Target, a putative endonuclease from Algoriphagus: MAALYVLFSEKLNKYYVGACTNLERRLYEHDIGHSKFTSTGIPWILVYQETFDDLQAAKRRESQIKKMKSRKYIEVLISSVQ

Starting nanobody, numbered sequentially along its chain: QVQLQESGGGLVQAGGSLRLSCAASGSTFRIYTSGWYRQAPGKEREFVAAILINGPTTYRDSVKGRFTISRDNAKNTVYLQMNSLKPEDTAVYYCAALLKEEGEVRFYWGQGTQVTVSS

In silico complex, binder last:
Amino acid sequence: MAALYVLFSEKLNKYYVGACTNLERRLYEHDIGHSKFTSTGIPWILVYQETFDDLQAAKRRESQIKKMKSRKYIEVLISSVQ
Amino acid sequence: QVQLQESGGGLVQAGGSLRLSCAASGSTFRIYTSGWYRQAPGKEREFVAAILINGPTTYRDSVKGRFTISRDNAKNTVYLQMNSLKPEDTAVYYCAALLKEEGEVRFYWGQGTQVTVSS
């Protein structure tokens, strides 16, 4: 099991897109500043996730979303009913 | 505008329980994610628990198995049931929500509720 996930930082007014195999552990790592890209925006709020059979599928989805380079695209995703 | 109002904090002895509530009110909105955060004096605000629009929950490791987040969509209220409380859980607890209001995605904090756990 793996997840594509999206975090929001009010401090930075930014979204962060990631993929992982253990979302609970990954969120903890973001909280304690063990990730270079998110340490300046703590606290981060989980705002979206999609579940996949394996990490490669989640990473392909992460890549797809990041390539859009669009805050509005992310906001459409998080507003969709799953 | 949307307002988040926490309630249910107080003083409790170690091993005790409290249930926090966070009610969202205001003009038309749709809540995407709700969560609980806490801040002890001299420390950074830290994640406690979150619940997503479609139901998944996530917890800080130190509260897993002791705290439960839940939501009543009809009342626009999120809850945090806190069991087996420890002195290190002492903090101001804030609720937070990401929501859609008037076509825009917006983020709100509540005002906070004090939780004090005495030994």
């Amino acid at each position: 099991m793996a997840a594509l996930y999206v975090l929001f930082s009010e401090k930075l007014n930014k979204y962060y897109v990631g993929a992982c195999t253990n979302l609970e552990r990954r969120l903890y790592e973001h909280d304690i500043g063990h990730s270079k890209f998110t340490s300046t925006g703590i606290p981060w709020i989980l705002v979206y996730q999609e579940t996949f059979d394996d990490l490669q599928a989640a990473k392909r989805r992460e890549s797809q979303i990041k390539k859009m380079k669009s805050r509005k695209y992310i906001e459409v995703l998080i507003s969709s009913v799953q | 505008q949307v307002q988040l109002q926490e309630s249910g904090g107080g003083l409790v002895q170690a091993g005790g329980s409290l249930r926090l509530s966070c009610a969202a009110s205001g003009s038309t909105f749709r809540i995407y994610t709700s969560g609980w955060y806490r801040q002890a004096p001299g420390k950074e605000r830290e994640f406690v628990a979150a619940i997503l629009i479609n139901g998944p929950t996530t917890y800080r490791d130190s509260v897993k198995g002791r705290f439960t987040i839940s939501r009543d969509n009809a009342k626009n209220t999120v809850y945090l049931q806190m069991n087996s409380l420890k002195p290190e859980d002492t903090a101001v607890y804030y609720c937070a929500a990401l929501l859609k209001e008037e076509g825009e995605v917006r983020f709100y904090w509540g005002q906070g509720t004090q939780v004090t756990v005495s030994s």

All structures and binding outcomes here come from computation, not experiment.

## Design 1: Phe107Asn

Under Phe107Asn, the binder's predicted affinity moves downward. In the starting design, Phe107 of CDR3 rests against target Phe8, Glu10 and Ile45. With asparagine, the binder cannot be placed reliably, so its new contacts are unknown. A small polar amide probably cannot replace the ring on this partly hydrophobic patch. The starting design remains the current lead.

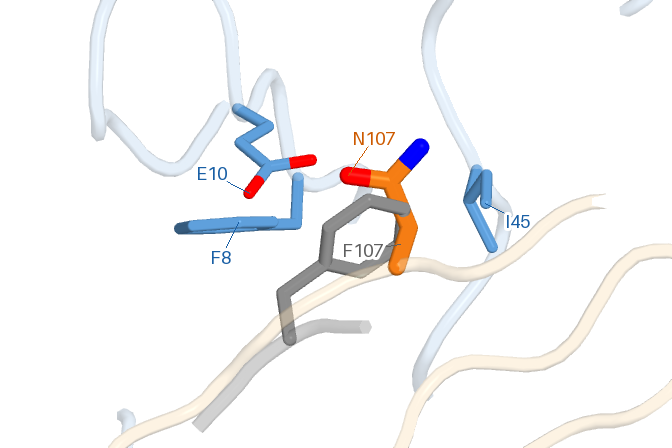
Phe107Asn near target Phe8, Glu10 and Ile45, with the old side chain gray, the new one orange and target residues blue. Each close-up shows one of several predicted models, with close polar atoms joined by dashes; some don't hold up in repeat predictions, and the text doesn't count them.

## Design 2: Arg30His/Val105Met

Once Arg30His/Val105Met is in the sequence, affinity is expected to be about unchanged. In CDR1, Arg30 only grazes target Ser79, and histidine finds no stable partner. In CDR3, methionine keeps valine's contact with target Glu75 and also reaches Ile78. That extra reach brings no net benefit in this pair, and neither substitution is kept.

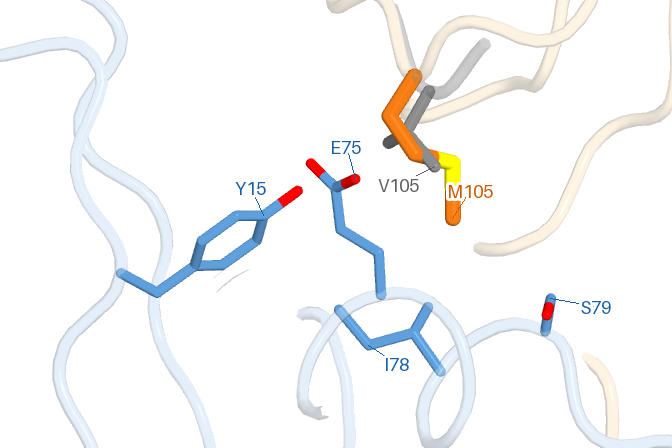
Val105Met with target Tyr15, Glu75, Ile78 and Ser79.

## Design 3: Arg30Tyr

Think of Arg30Tyr as roughly neutral for predicted binding. Arginine's glancing contact with target Ser79 gives way to a tyrosine with no lasting contact, while binder Asn54 picks up target Gln82. Position 30 appears too peripheral to matter much, and the current lead stands.

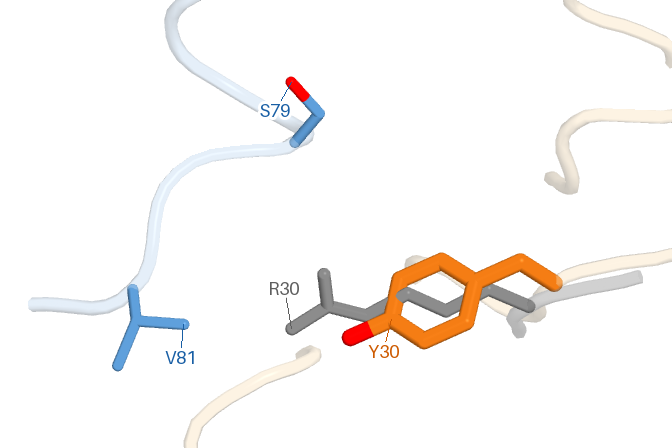
Arg30Tyr with target Ser79 and Val81.

## Design 4: Pro56Asn/Phe107Tyr

With Pro56Asn/Phe107Tyr, the binder is predicted to hold the target less avidly. Pro56 of CDR2 lies against target Gln49, and binder Phe107 covers target Phe8, Glu10 and Ile45. The variant has no dependable bound arrangement to compare. Losing proline's rigidity or adding a hydroxyl to the ring could be responsible, but the effects cannot be separated. Both substitutions are dropped.

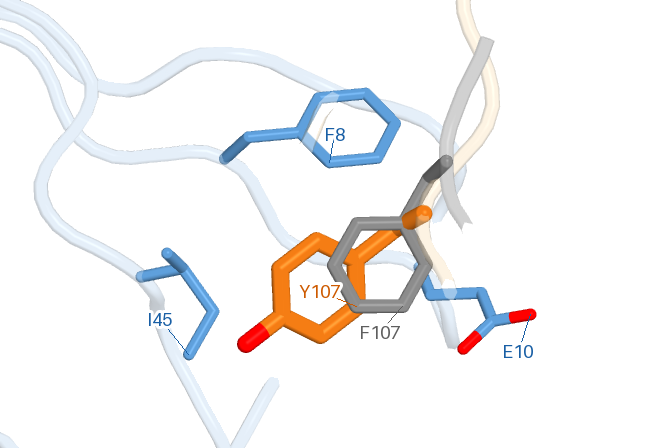
Phe107Tyr with target Phe8, Glu10 and Ile45.

## Design 5: Val105Phe

Under Val105Phe, computed affinity moves sharply upward. Valine meets only target Glu75, whereas phenylalanine extends along the same helix to Ile78 and Ser79. A broad, flat ring plausibly covers this surface better than short valine or flexible methionine.

Elsewhere, binder Asn54 meets target Val81, and binder Tyr59 gains a backbone hydrogen bond to target Glu24. Binder Glu46 also approaches target Asp31, a potentially repulsive pairing of negative charges. This design becomes the current lead.

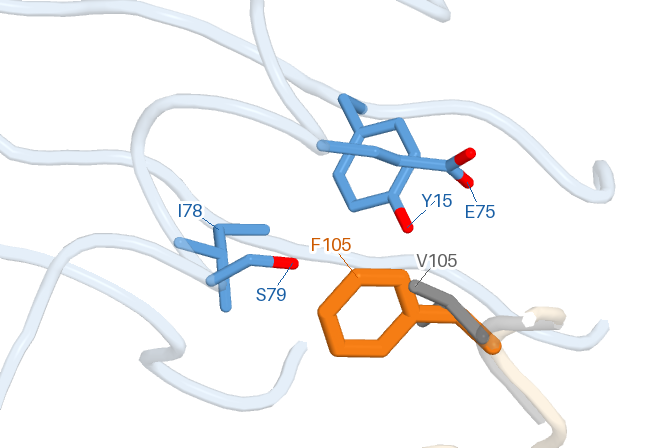
Val105Phe with target Tyr15, Glu75, Ile78 and Ser79.

## Design 6: Leu98Phe

Once Leu98Phe is added, modelled affinity is much higher. In the current lead, this CDR3 leucine touches only target Val47. Phenylalanine also reaches Phe8, Tyr15 and Ile78, spanning the target's strands and neighboring helix. Filling this aromatic and aliphatic pocket seems to outweigh the packing lost by binder Thr33 and Leu52 on target Val47, and by binder Tyr37 on target Ile45. The current lead now carries Leu98Phe/Val105Phe.

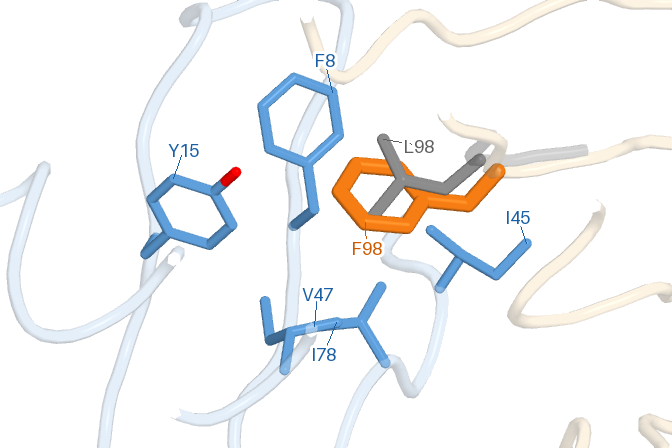
Leu98Phe with target Phe8, Tyr15, Ile45, Val47 and Ile78.

## Design 7: Thr33Ala

Thr33Ala amounts to a nearly neutral substitution for predicted binding. Thr33 of CDR1 sits against target Ile45 and Leu46 and hydrogen-bonds to the Leu46 backbone. Alanine lacks the hydroxyl and touches target Val47 instead. Binder Leu52 and Thr58 gain target Val47 and Leu23 respectively, while binder Arg60 loses target Tyr28. These shifts may cancel out, and threonine stays.

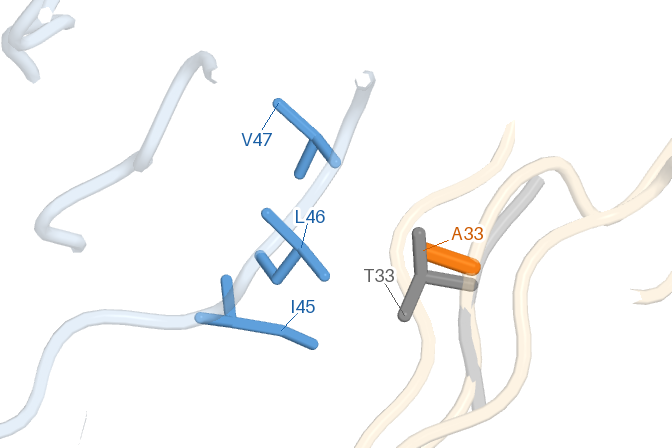
Thr33Ala with target Ile45, Leu46 and Val47.

## Design 8: Thr33Gly/Tyr59Arg

With Thr33Gly/Tyr59Arg, the binder is expected to bind less avidly. Glycine gives up threonine's hydrogen bond and only skims target Ile45 and Leu46. In CDR2, Arg59 preserves tyrosine's backbone hydrogen bond to target Glu24. New packing elsewhere, including binder Phe47 on target Asp31, does not compensate. A bare, more flexible position 33 is a plausible cause, though the arginine may contribute. Neither is carried forward.

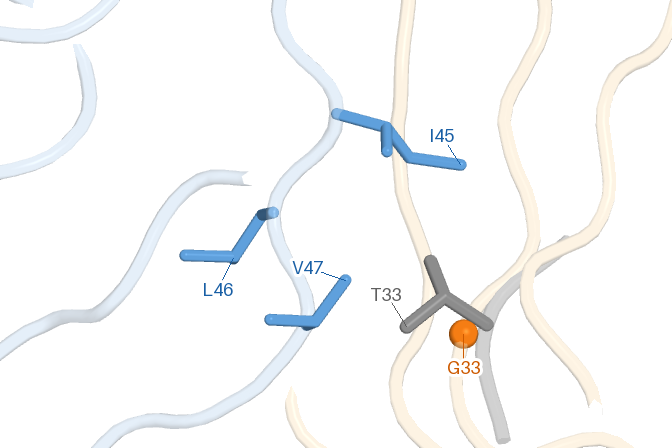
Thr33Gly with target Ile45, Leu46 and Val47.

## Design 9: Phe98Met/Phe107Ile

Under Phe98Met/Phe107Ile, predicted affinity falls steeply. Both positions keep their target partners: Phe8, Tyr15, Val47 and Ile78 for Met98, and Phe8, Glu10 and Ile45 for Ile107. Nearby, binder Thr33 shifts its hydrogen bond from the backbone of target Leu46 to that of Val47, and binder Tyr37 loses target Pro43. The contacts alone do not explain so large a drop. Aromatic faces may fit more closely, but neither substitution is isolated. The current lead keeps both rings.

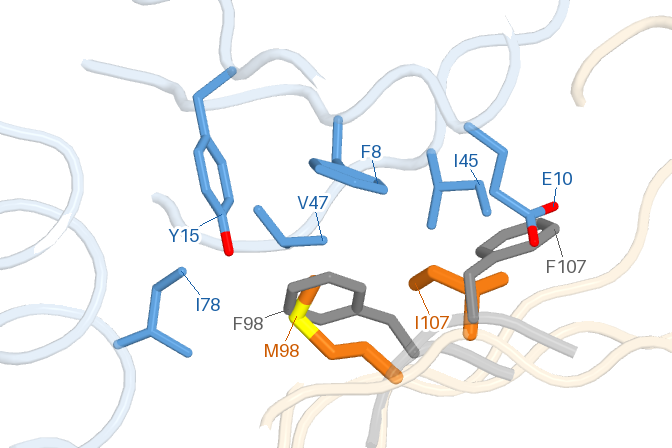
Phe98Met/Phe107Ile with target Phe8, Glu10, Tyr15, Ile45, Val47 and Ile78.

## Design 10: Glu102Ser

Once Glu102Ser is in place, computed affinity is essentially the same. Neither side chain at this CDR3 position engages the target consistently, which probably explains why removing the charge matters little. Glutamate is retained.

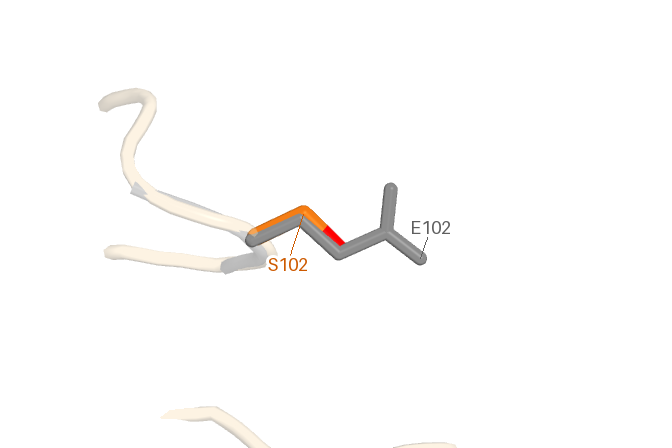
Glu102Ser, with no target residue near enough to draw.

## Design 11: Phe105Trp

Think of Phe105Trp as a major downgrade to predicted binding. Tryptophan lies on target Glu75, Ile78 and Ser79, just as phenylalanine does. However, binder Lys100 loses its hydrogen bond to target Ser79, and binder Leu52 leaves target Gln49. Gains such as a hydrogen bond from binder Arg30 to target Gln82 do not rescue the design. The bulkier indole may alter how the binder seats, and Phe105 stays.

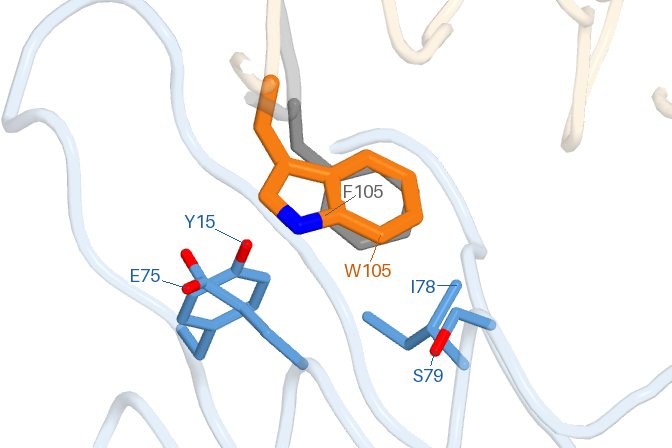
Phe105Trp with target Tyr15, Glu75, Ile78 and Ser79.

## Design 12: Leu52Tyr

With Leu52Tyr, the modelled binder grips the target far less avidly. Leu52 of CDR2 lies along a target strand at Leu46, Tyr48 and Gln49, while tyrosine keeps only Leu46. Binder Tyr59 also loses its backbone hydrogen bond to target Glu24, although binder Tyr37 regains target Ile45. The longer, rigid side chain seems to fit this strand poorly, and the current lead is unchanged.

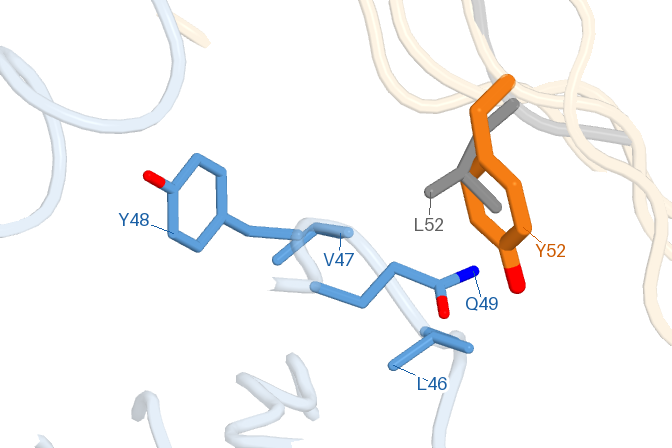
Leu52Tyr with target Leu46, Val47, Tyr48 and Gln49.

## Design 13: Phe98Tyr

Under Phe98Tyr, predicted affinity hardly moves. Tyrosine preserves the ring's contacts with target Phe8, Tyr15, Val47 and Ile78 and adds a hydrogen bond to Tyr15. That bond may only repay the cost of stripping water from the hydroxyl. Phe98 remains in the current lead.

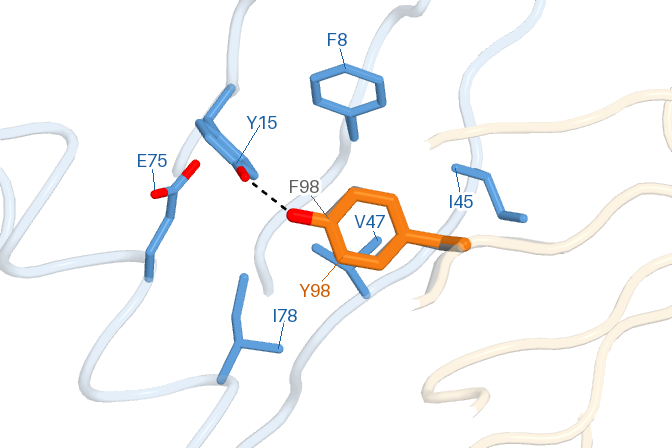
Phe98Tyr with target Phe8, Tyr15, Ile45, Val47, Glu75 and Ile78.

## Design 14: Phe105Asn/Phe107Lys

Once Phe105Asn/Phe107Lys is in the sequence, expected affinity is much lower. The original rings cover the target helix around Ile78 and the target patch around Phe8 and Ile45. With a polar and a charged replacement, no trustworthy placement emerges. Lost hydrophobic packing is the likely cause, though each substitution's share is unknown. Both are set aside.

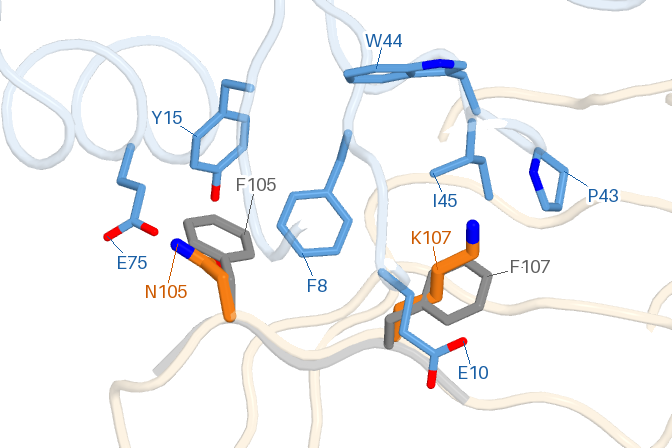
Phe105Asn/Phe107Lys laid onto the current lead's pose, with target Phe8, Glu10, Tyr15, Pro43, Trp44, Ile45 and Glu75.

## Design 15: Tyr32Ala

Read Tyr32Ala as a large downgrade to computed binding. Tyr32 of CDR1 leans on target Ile78 and Ser79, whereas alanine scarcely reaches Ile78. Neighboring binder Thr33 also moves from target Ile45 toward Val47 and exchanges its backbone hydrogen-bond partner. A methyl group is probably too short to support this edge of the interface, so the substitution is not kept.

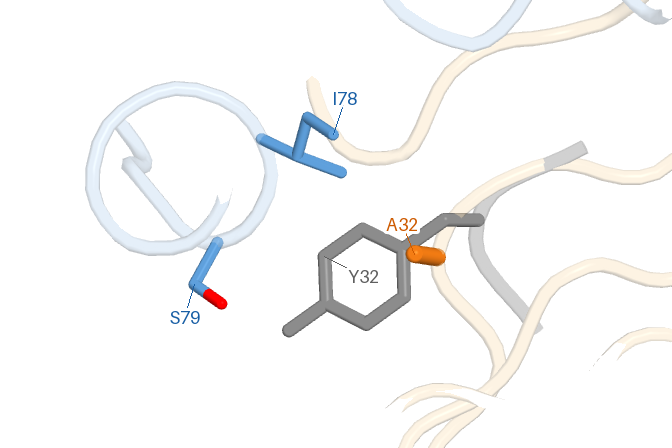
Tyr32Ala with target Ile78 and Ser79.

## Design 16: Tyr32Arg/Thr58Asn

With Tyr32Arg/Thr58Asn, the binder is predicted to bind more avidly. Arginine preserves tyrosine's packing on target Ile78 and Ser79 and adds hydrogen bonds to the backbone of Ile78 and Val81. In CDR2, asparagine keeps threonine's contacts with target Glu24 and Leu27 and adds a hydrogen bond to Gln49. Binder Phe47 and Phe98 also gain packing on target Asp31 and Ile45 respectively.

Adding polar bonds without sacrificing packing may explain the gain, though neither substitution can be credited alone. Both join the current lead.

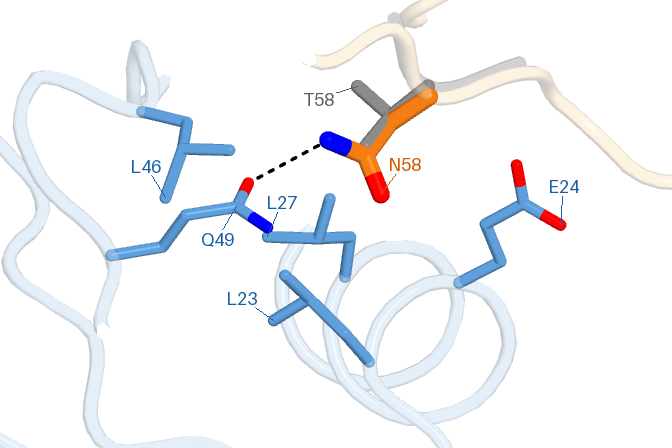
Thr58Asn with target Leu23, Glu24, Leu27, Leu46 and Gln49.

## The final design

The best design overall is design 16, which carries Tyr32Arg/Thr58Asn/Leu98Phe/Val105Phe. Its interface is modelled with confidence, and its predicted binding is far better than that of the starting design.

Final sequence: QVQLQESGGGLVQAGGSLRLSCAASGSTFRIRTSGWYRQAPGKEREFVAAILINGPTNYRDSVKGRFTISRDNAKNTVYLQMNSLKPEDTAVYYCAAFLKEEGEFRFYWGQGTQVTVSS

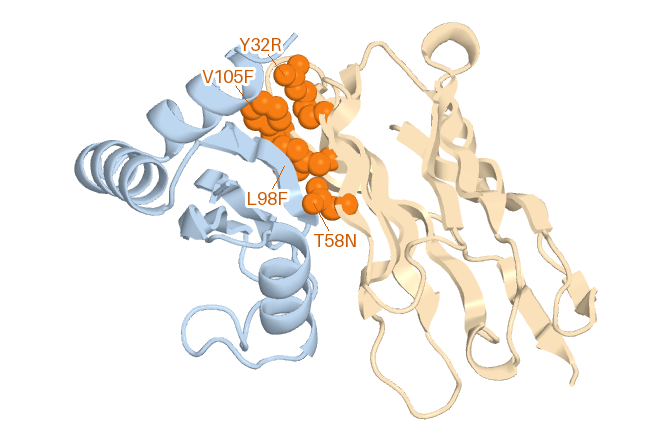
The final complex, with the target pale blue, the binder pale orange and side chains that differ from the start as orange spheres.

## What this target wants

The predictions favor an aromatic core in the binder's CDR3. Position 98 suits phenylalanine or tyrosine, set among target Phe8, Tyr15, Val47 and Ile78. Position 105 does best with phenylalanine on the target helix at Glu75 and Ile78. Binder Phe107 is worth preserving over target Phe8, Glu10 and Ile45: every design replacing it fares worse, although only asparagine is tested alone.

Around that core, they favor a long side chain at binder position 32 to reach target Ile78 and Ser79, threonine or alanine at 33, and leucine at 52 along the target strand. Binder Arg32 and Asn58 are favored as a pair that adds hydrogen bonds while keeping its packing. The substitutions tried at binder positions 30 and 102 make little difference.

The predictions argue against extra bulk from tryptophan at 105 or tyrosine at 52, against trimming 32 to alanine, and against trading the core rings for aliphatic or polar side chains. Pro56Asn/Phe107Tyr and Thr33Gly/Tyr59Arg are also disfavored, but only as pairs.